# Reading a minibinder's interface with HmoA

Our target is the heme-degrading monooxygenase HmoA, from Bacteroidota: MKMITLWCMLLFGSSSLPEKYVVEIIRYKVPADQQKDFEAAYAEGGKSLKASPYCLHYEVIHGIEEPEKYIVRIHWTSKEDHEKLFRQSAAFRSFFKEVRPFFDNIEEMKHYDQTSISWTK

Our starting point is an 89-residue minibinder: NVNSPESDEKIQDVMLPIADKVARIVEEARERGDRDFLRARKEDPEAANRFFDRVFAEFEDEFEKEGLNEAEREVVKRQARRWWKGFPD

Predicted complex (target, then binder):
Amino acid sequence: MKMITLWCMLLFGSSSLPEKYVVEIIRYKVPADQQKDFEAAYAEGGKSLKASPYCLHYEVIHGIEEPEKYIVRIHWTSKEDHEKLFRQSAAFRSFFKEVRPFFDNIEEMKHYDQTSISWTK
Amino acid sequence: NVNSPESDEKIQDVMLPIADKVARIVEEARERGDRDFLRARKEDPEAANRFFDRVFAEFEDEFEKEGLNEAEREVVKRQARRWWKGFPD
């Protein structure tokens, strides 16, 4: 019974345990006349991130006080998985093709460790 | 025009092999423990320039084969430097 319960959790759903991940924050400054194309590029590029086993989550948020600023937040299984395994994948090549036009707009790109401090309503 | 769909496609087709080559060189340097190389590419502008000049020289035939004009080649070189160098320290 205990072994079956653990096996089902591993096979059939989201873990009830917290996933360990590394957060990448990419900060962009995108002129207003490019913002539609920027968001479209990440909508398409996001499909490649979703297809990768090394990407656990992504989101793109748009500045309110600074309307030209965007943050792209990506959760990776580890920094090494991102920098080695994802970069060698077909998913990376597809992602790169979609977002490369905006590389000049990147202001910052860094990795952060998860802490135990979080809450979701 | 470097903002056209045709220019974007040509730039992408050259940028991907360059990104692959730079990634391999960096990973090989990590594997052999070459801390001086890894540090210099981020902190020493002259070393970074020499590194990229060598990389781009190896792609001269590819620039010509893909039909990149001088403005398109400048985009490739600028964006490859920016991607590989990382932001900000």

Let's begin with the site, which is mostly helical. The target offers the aromatic residues F96 and F103 among many basic ones, including K84, R87, R93, K97 and R100, along with the acids E83 and D104.

The binder meets this surface with helices 1 and 4. On helix 1, I11, M15 and L16 cover the area around target R93, F96 and R100, Q12 touches target K97, and D8, E27 and R30 form salt bridges. On helix 4, R78, Q79 and R82 gather around target D104, while W83 lies against target R87, F96 and F103.

Every structure here is computed rather than measured, and every effect rests on a prediction model's interface score. Each design mutates the binder that is the running best, and is compared with it.

## Helix 1 and the tail loop

We start with D13→E, M15→Y and F87→L, a combination predicted to be damaging. In the starting binder, M15 rests on target F96 and R100, F87 only grazes target M109, and D13 has no lasting partner. The variant cannot be placed reliably on the target, so we have no new contacts to read. Tyrosine may fit poorly where a flexible methionine sat, but we cannot separate the three mutations.

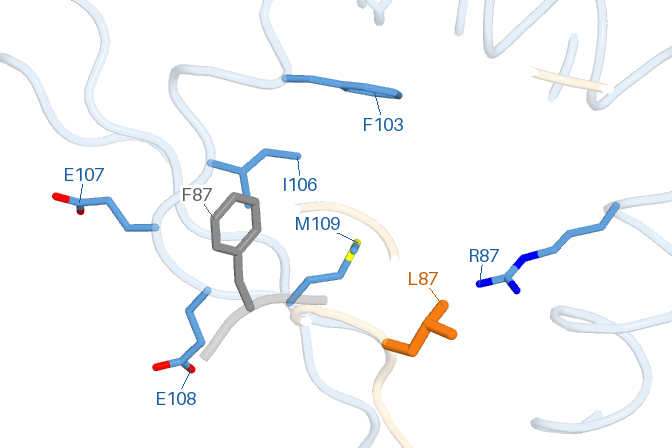
F87→L near target R87, F103 and M109, with the variant laid onto the earlier pose; the old side chain is gray, the new one orange and target residues blue. The close-ups each come from a single predicted structure, whose polar contacts are dashed; the text follows the consensus of the predictions, so the two can differ.

Next come I11→K, E27→Q and F87→Y, and predicted affinity falls. Again the binding geometry is uncertain. Lysine puts a positive charge where I11 leaned on target R100, and glutamine removes the charge that paired with target K84. Either could hurt on so basic a surface, whatever the tyrosine does in the tail.

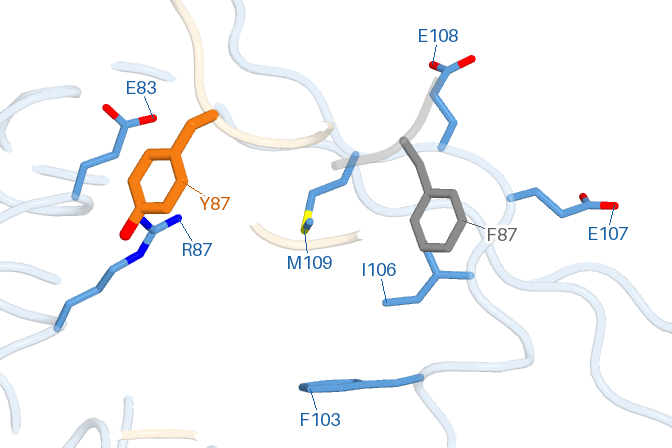
F87→Y, overlaid on the earlier pose, near target E83, R87 and M109.

Now take I11→Q, R78→K and F87→M. This design is inferior by the score, and the model settles on no clear complex. Glutamine makes the contact with target R100 more polar, and lysine may not reproduce arginine's salt bridge to target D104. Methionine replaces a ring that had little contact to lose.

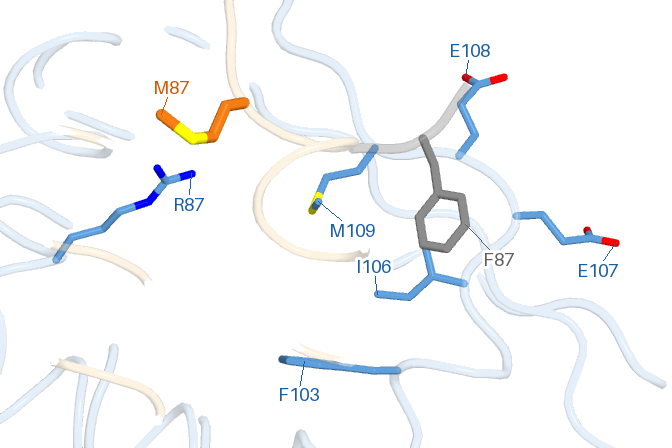
F87→M, overlaid on the earlier pose, near target R87, I106 and M109.

With I11→D, L16→E and D89→W, computed binding goes down, and no dependable arrangement emerges. You might expect acids to suit a basic site. But I11 lies along target R100 and L16 against target R93 and F96, and arginine's long carbon chain is itself a packing surface. Losing that nonpolar contact is a plausible cost. The replaced D89 had no regular partner.

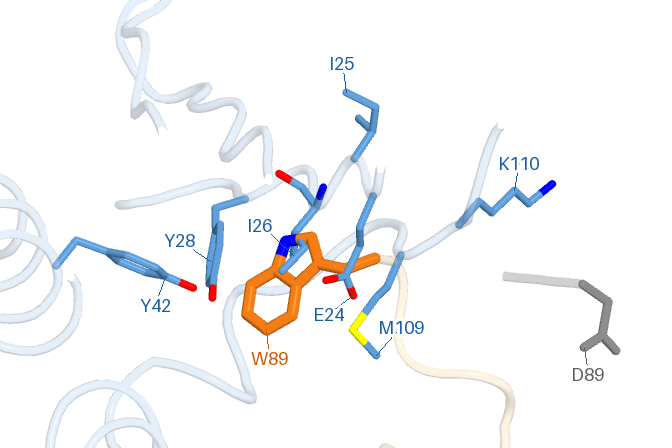
D89→W, overlaid on the earlier pose, near target I26, Y28, Y42 and M109.

What about D8→Q, E9→D and F87→L? Predicted affinity rises sharply, and this becomes the running best. Position 8 trades its salt bridge with target R100 for hydrogen bonds to the same residue, including one involving backbone. Where E9 had no steady contact, the shorter D9 pairs with target K97. L87 brushes target R87 and M109, and binder Q79 gains packing and a backbone hydrogen bond at target R100.

The contacts suggest a better fit around target K97 and R100, though no mutation is isolated. Notice that F87→L has now appeared in both an inferior and a superior design.

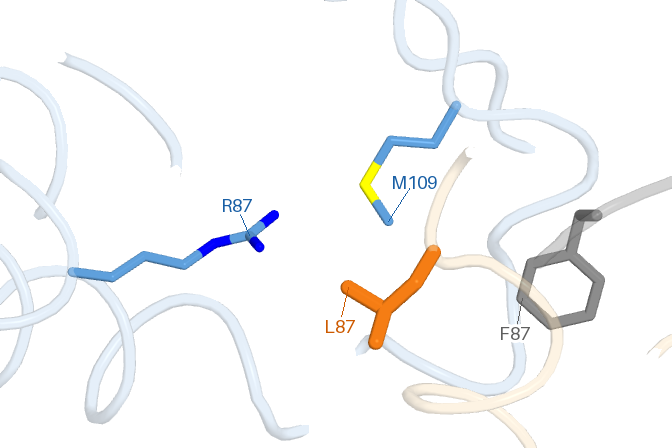
F87→L beside target R87 and M109, with the old binder laid onto the new pose.

## The polar rim

Carrying those three mutations forward, we come to R24→Y, which is predicted to be strongly damaging. R24, on helix 1, only skims target Q88, and the tyrosine holds no consistent contact. Binder A23 and P88 even gain packing, on target R87 and K79 respectively. The contacts do not explain this loss.

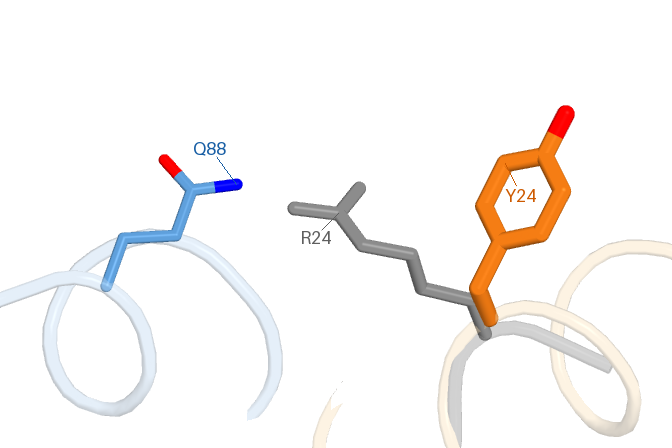
R24→Y near target Q88.

The next design combines Q12→D, R30→H and R78→N, and computed binding goes down. D12 still touches target K97 and forms a salt bridge with target R100, but loses glutamine's hydrogen bond to the backbone of target R93. The shorter H30 and N78 give up the bridges to target E83 and D104. Elsewhere, binder D9 loses its bridge to target K97, E27 its bridge to target K84, and Q8 its backbone hydrogen bond. The new charge pair apparently cannot repay such widespread losses.

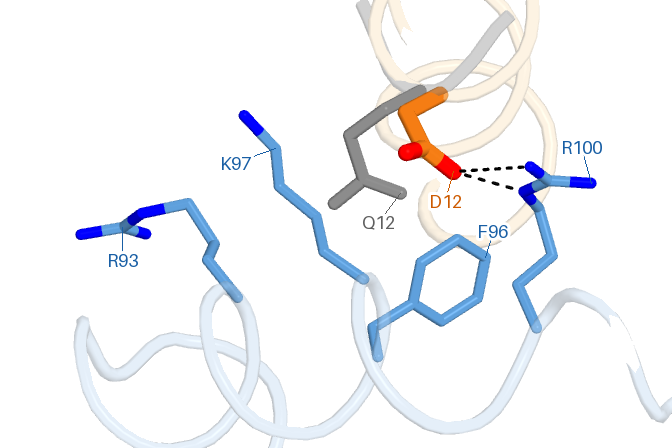
Q12→D among target R93, F96, K97 and R100.

## The aromatic patch and its neighbors

Consider W83→D, G86→W and D89→E. Predicted affinity falls steeply, and the model cannot place the binder with confidence. Aspartate removes the broad ring that covered target R87, F96 and F103. Tryptophan adds bulk at a helix 4 glycine that just reached target M109, while the tail acid near target K79 grows longer. Losing the ring is a natural suspect, though crowding could contribute.

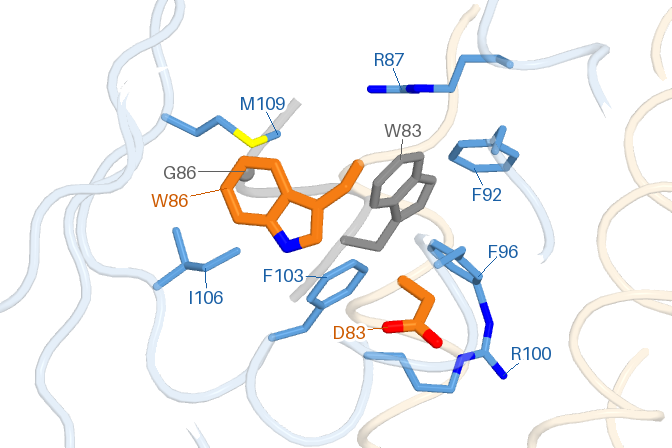
W83→D and G86→W, with target R87, F96, F103 and M109.

The design with Q12→E, R30→F and Q79→M is far inferior by the score, and it too lacks a trustworthy structure. Both glutamines hydrogen-bonded to target R100, and Q12 also to the backbone of target R93. Charged glutamate cannot donate a hydrogen bond, methionine lacks the amide, and phenylalanine cannot form a salt bridge with target E83. Together they probably remove too much polar recognition.

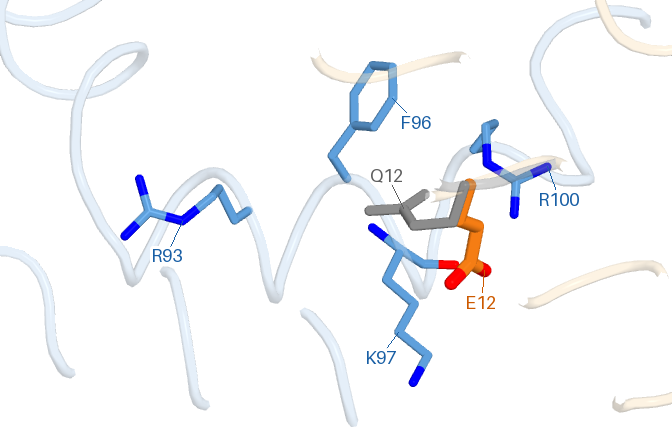
Q12→E, overlaid on the earlier pose, near target R93, K97 and R100.

Now for L16→I, R30→K and L87→V: computed binding goes down a long way. I16 keeps target F96 but loses target R93. K30 fails to hold the bridge to target E83, and V87 retains only a glancing contact with target M109. Packing also disappears between binder A19 and target F96, and between binder Q79 and target R100. Each mutation preserves its chemical class, so shape and reach seem to matter here.

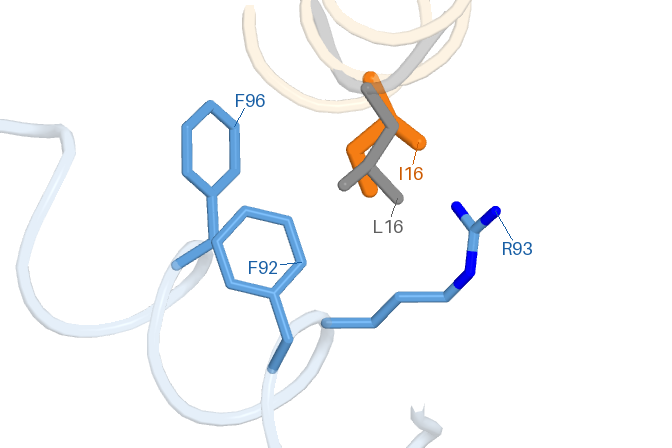
L16→I beside target F92, R93 and F96.

W83→F, on its own, is predicted to be damaging. The smaller ring still meets target F96 and F103 but no longer reaches target R87. Binder A23 and E27 pick up contacts with that arginine, and binder R82 with target F103, yet in this background they apparently do not make up for tryptophan's larger surface.

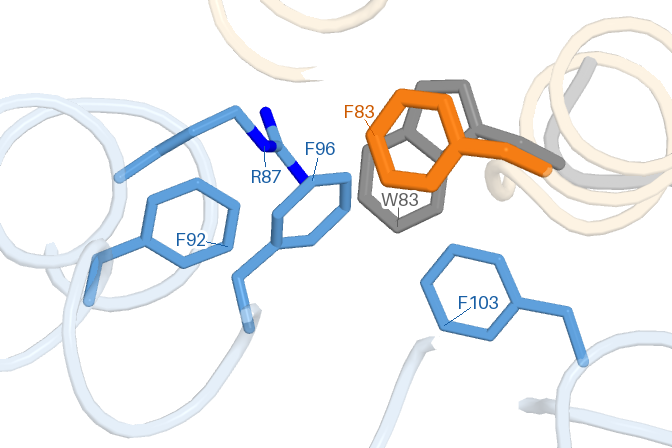
W83→F among target R87, F92, F96 and F103.

## Around target F96 and R100

Our next design carries M15→F, D36→E and R82→A. It is predicted to be advantageous and becomes the running best. F15 keeps methionine's contacts with target F96 and R100 and extends to target F103. A82 gives up a hydrogen bond to the backbone of target D104 and sits against target F103 and D104. Position 36, on helix 2, has no steady contact before or after.

There are losses too: binder I11 and A19 stop packing on the target, and Q8 loses its backbone hydrogen bond. This comparison alone cannot tell us which mutation helps.

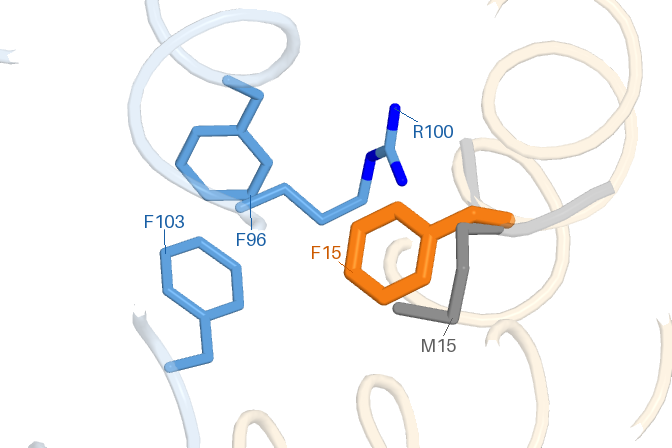
M15→F beside target F96, R100 and F103.

From that new baseline, we take Q8→R, Q12→L and F15→M, and predicted affinity falls. R8 finds a salt bridge with target E98, but brings positive charge close to target R100, where glutamine made a hydrogen bond. L12 lies against target R93, F96 and K97 without glutamine's hydrogen bonds, and M15 touches only target F96. Binder I11 and A19 regain their packing and D13 pairs with target R93, so added contacts need not mean a better score.

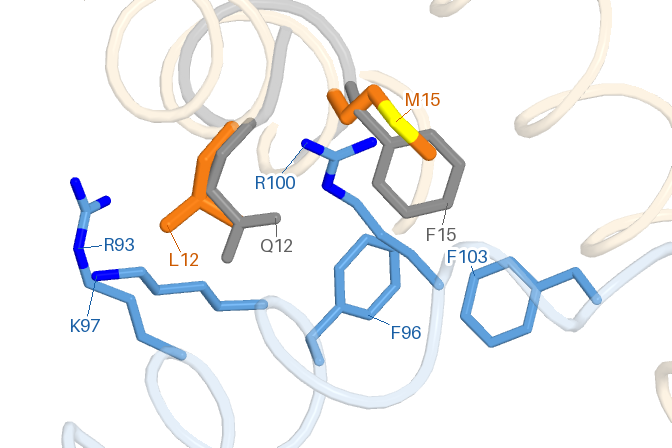
Q12→L and F15→M, with target R93, F96, K97, R100 and F103.

At the same positions, Q8→S, Q12→V and F15→E are predicted to be severely damaging, leaving no reliable model of the complex. Serine may be too short to reach target R100, and valine's side chain cannot hydrogen-bond. Glutamate would put a charge against target F96 and F103, where shedding its water is likely to be costly.

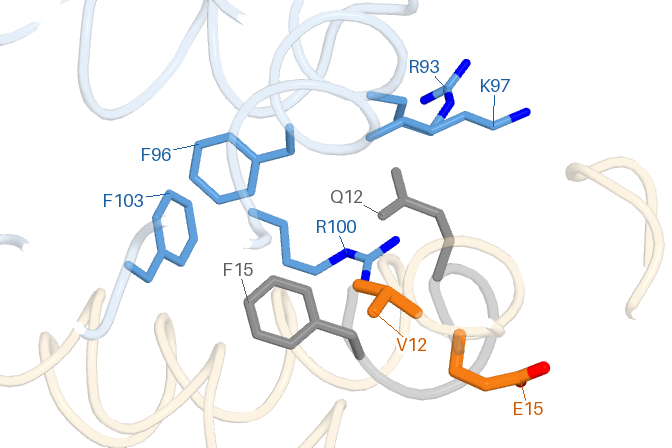
F15→E and Q12→V, overlaid on the earlier pose, near target F96, K97, R100 and F103.

And F15→M by itself? Computed binding goes up substantially, giving us a new running best. Methionine lets go of target F103 while keeping target F96 and R100. Binder Q8 recovers its backbone hydrogen bond, I11 returns to target R100, and A19 to target F96. The flexible chain seems to let helix 1 seat better than the ring does.

This clarifies two earlier results. The gain that came with M15→F evidently belongs to D36→E and R82→A as a pair, with the alanine the likelier contributor because it touches the target. And the loss with Q8→R, Q12→L and F15→M points to the mutations at 8 and 12, though we cannot divide it between them.

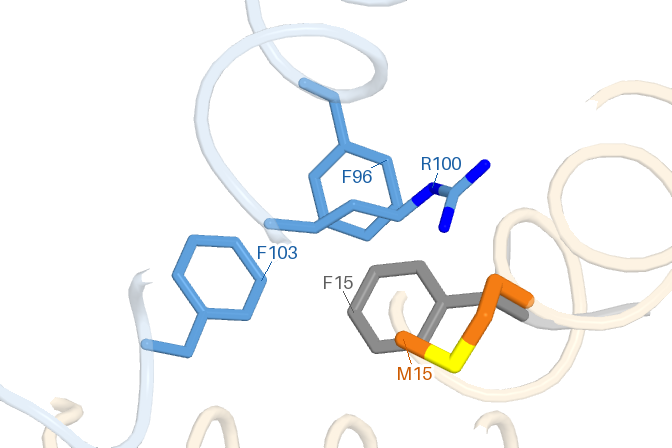
F15→M beside target F96, R100 and F103.

## Helix 4 against target F103

With M15, E36 and A82 in the binder, we revisit W83→F. This time it is predicted to be tolerated, scoring about the same, and the running best keeps tryptophan. W83 here touches target R87, F92, F96 and F103, whereas phenylalanine retains only target F96 and F103. Those may be the essential partners, but the contacts do not show why the same mutation cost more before. Its effect depends on the background.

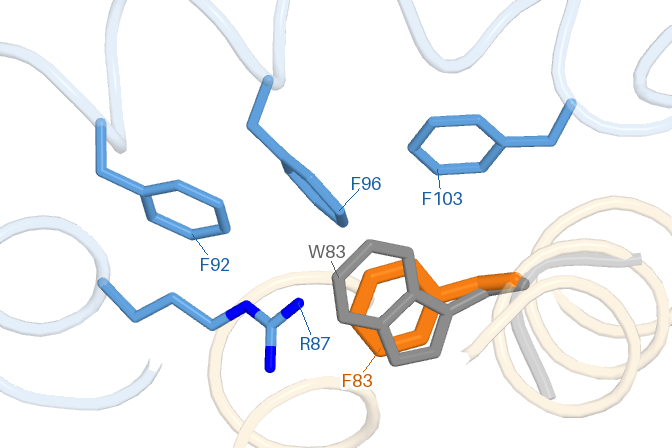
W83→F with target R87, F92, F96 and F103.

Next door, A82→T is far inferior by the score. Threonine touches target I106 in place of target F103 and D104. The changes spread: binder D9 loses its bridge to target K97 and Q12 its bond to the backbone of target R93, although Q12, E27 and Q79 gain other contacts. Threonine branches close to the backbone and suits helices less well than alanine, which may shift the binder. Size alone is an unlikely reason, since the much longer arginine could keep contact with target D104.

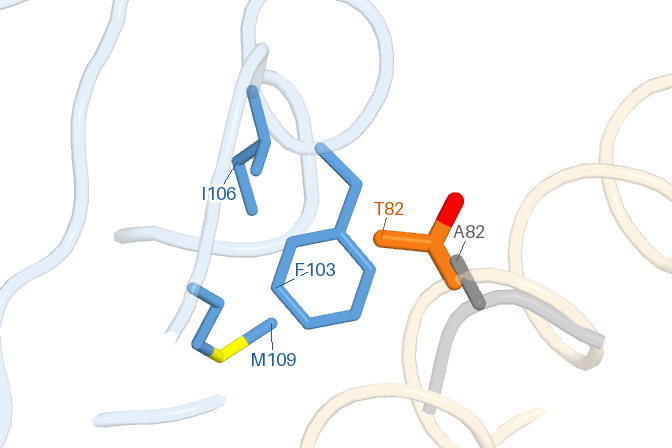
A82→T near target F103, I106 and M109, with the old binder laid onto the new pose.

## The interface as a whole

The overall best is the design produced by the lone F15→M mutation. It differs from the start by D8→Q, E9→D, D36→E, R82→A and F87→L, is far superior by the score, and has a confidently predicted interface.

Here is its sequence: NVNSPESQDKIQDVMLPIADKVARIVEEARERGDREFLRARKEDPEAANRFFDRVFAEFEDEFEKEGLNEAEREVVKRQARAWWKGLPD

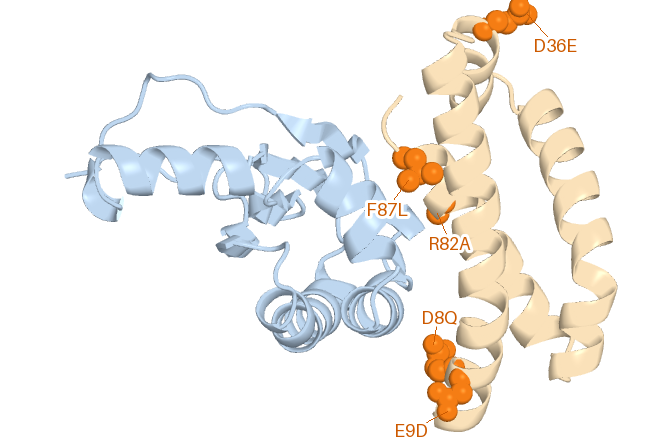
The whole final complex, with the target pale blue, the binder pale orange and side chains that differ from the start as orange spheres.

So what does this target want? At the center, the predictions favor nonpolar cover for target F96, F103 and the neighboring arginine stems. On the binder, that means isoleucine at 11, methionine in preference to phenylalanine at 15, leucine at 16, alanine at 19 and 82, and an aromatic ring at 83, where tryptophan is the safer choice across backgrounds.

Around that center, they favor binder glutamines at 8, 12 and 79 to hydrogen-bond with target R100, acids at 9 and 27 for target K97, K84 and R87, and arginines at 30 and 78 to reach target E83 and D104. Many of these preferences, in the center and at the rim, come from grouped mutations, so hold them loosely.

The clearest things to avoid, by the predictions, are threonine at binder position 82 and tyrosine at 24, each costly alone. The grouped results also argue against putting charge at 11, 15, 16 or 83, shortening the binder's bridging arginines, or bringing a positive side chain up against target R100.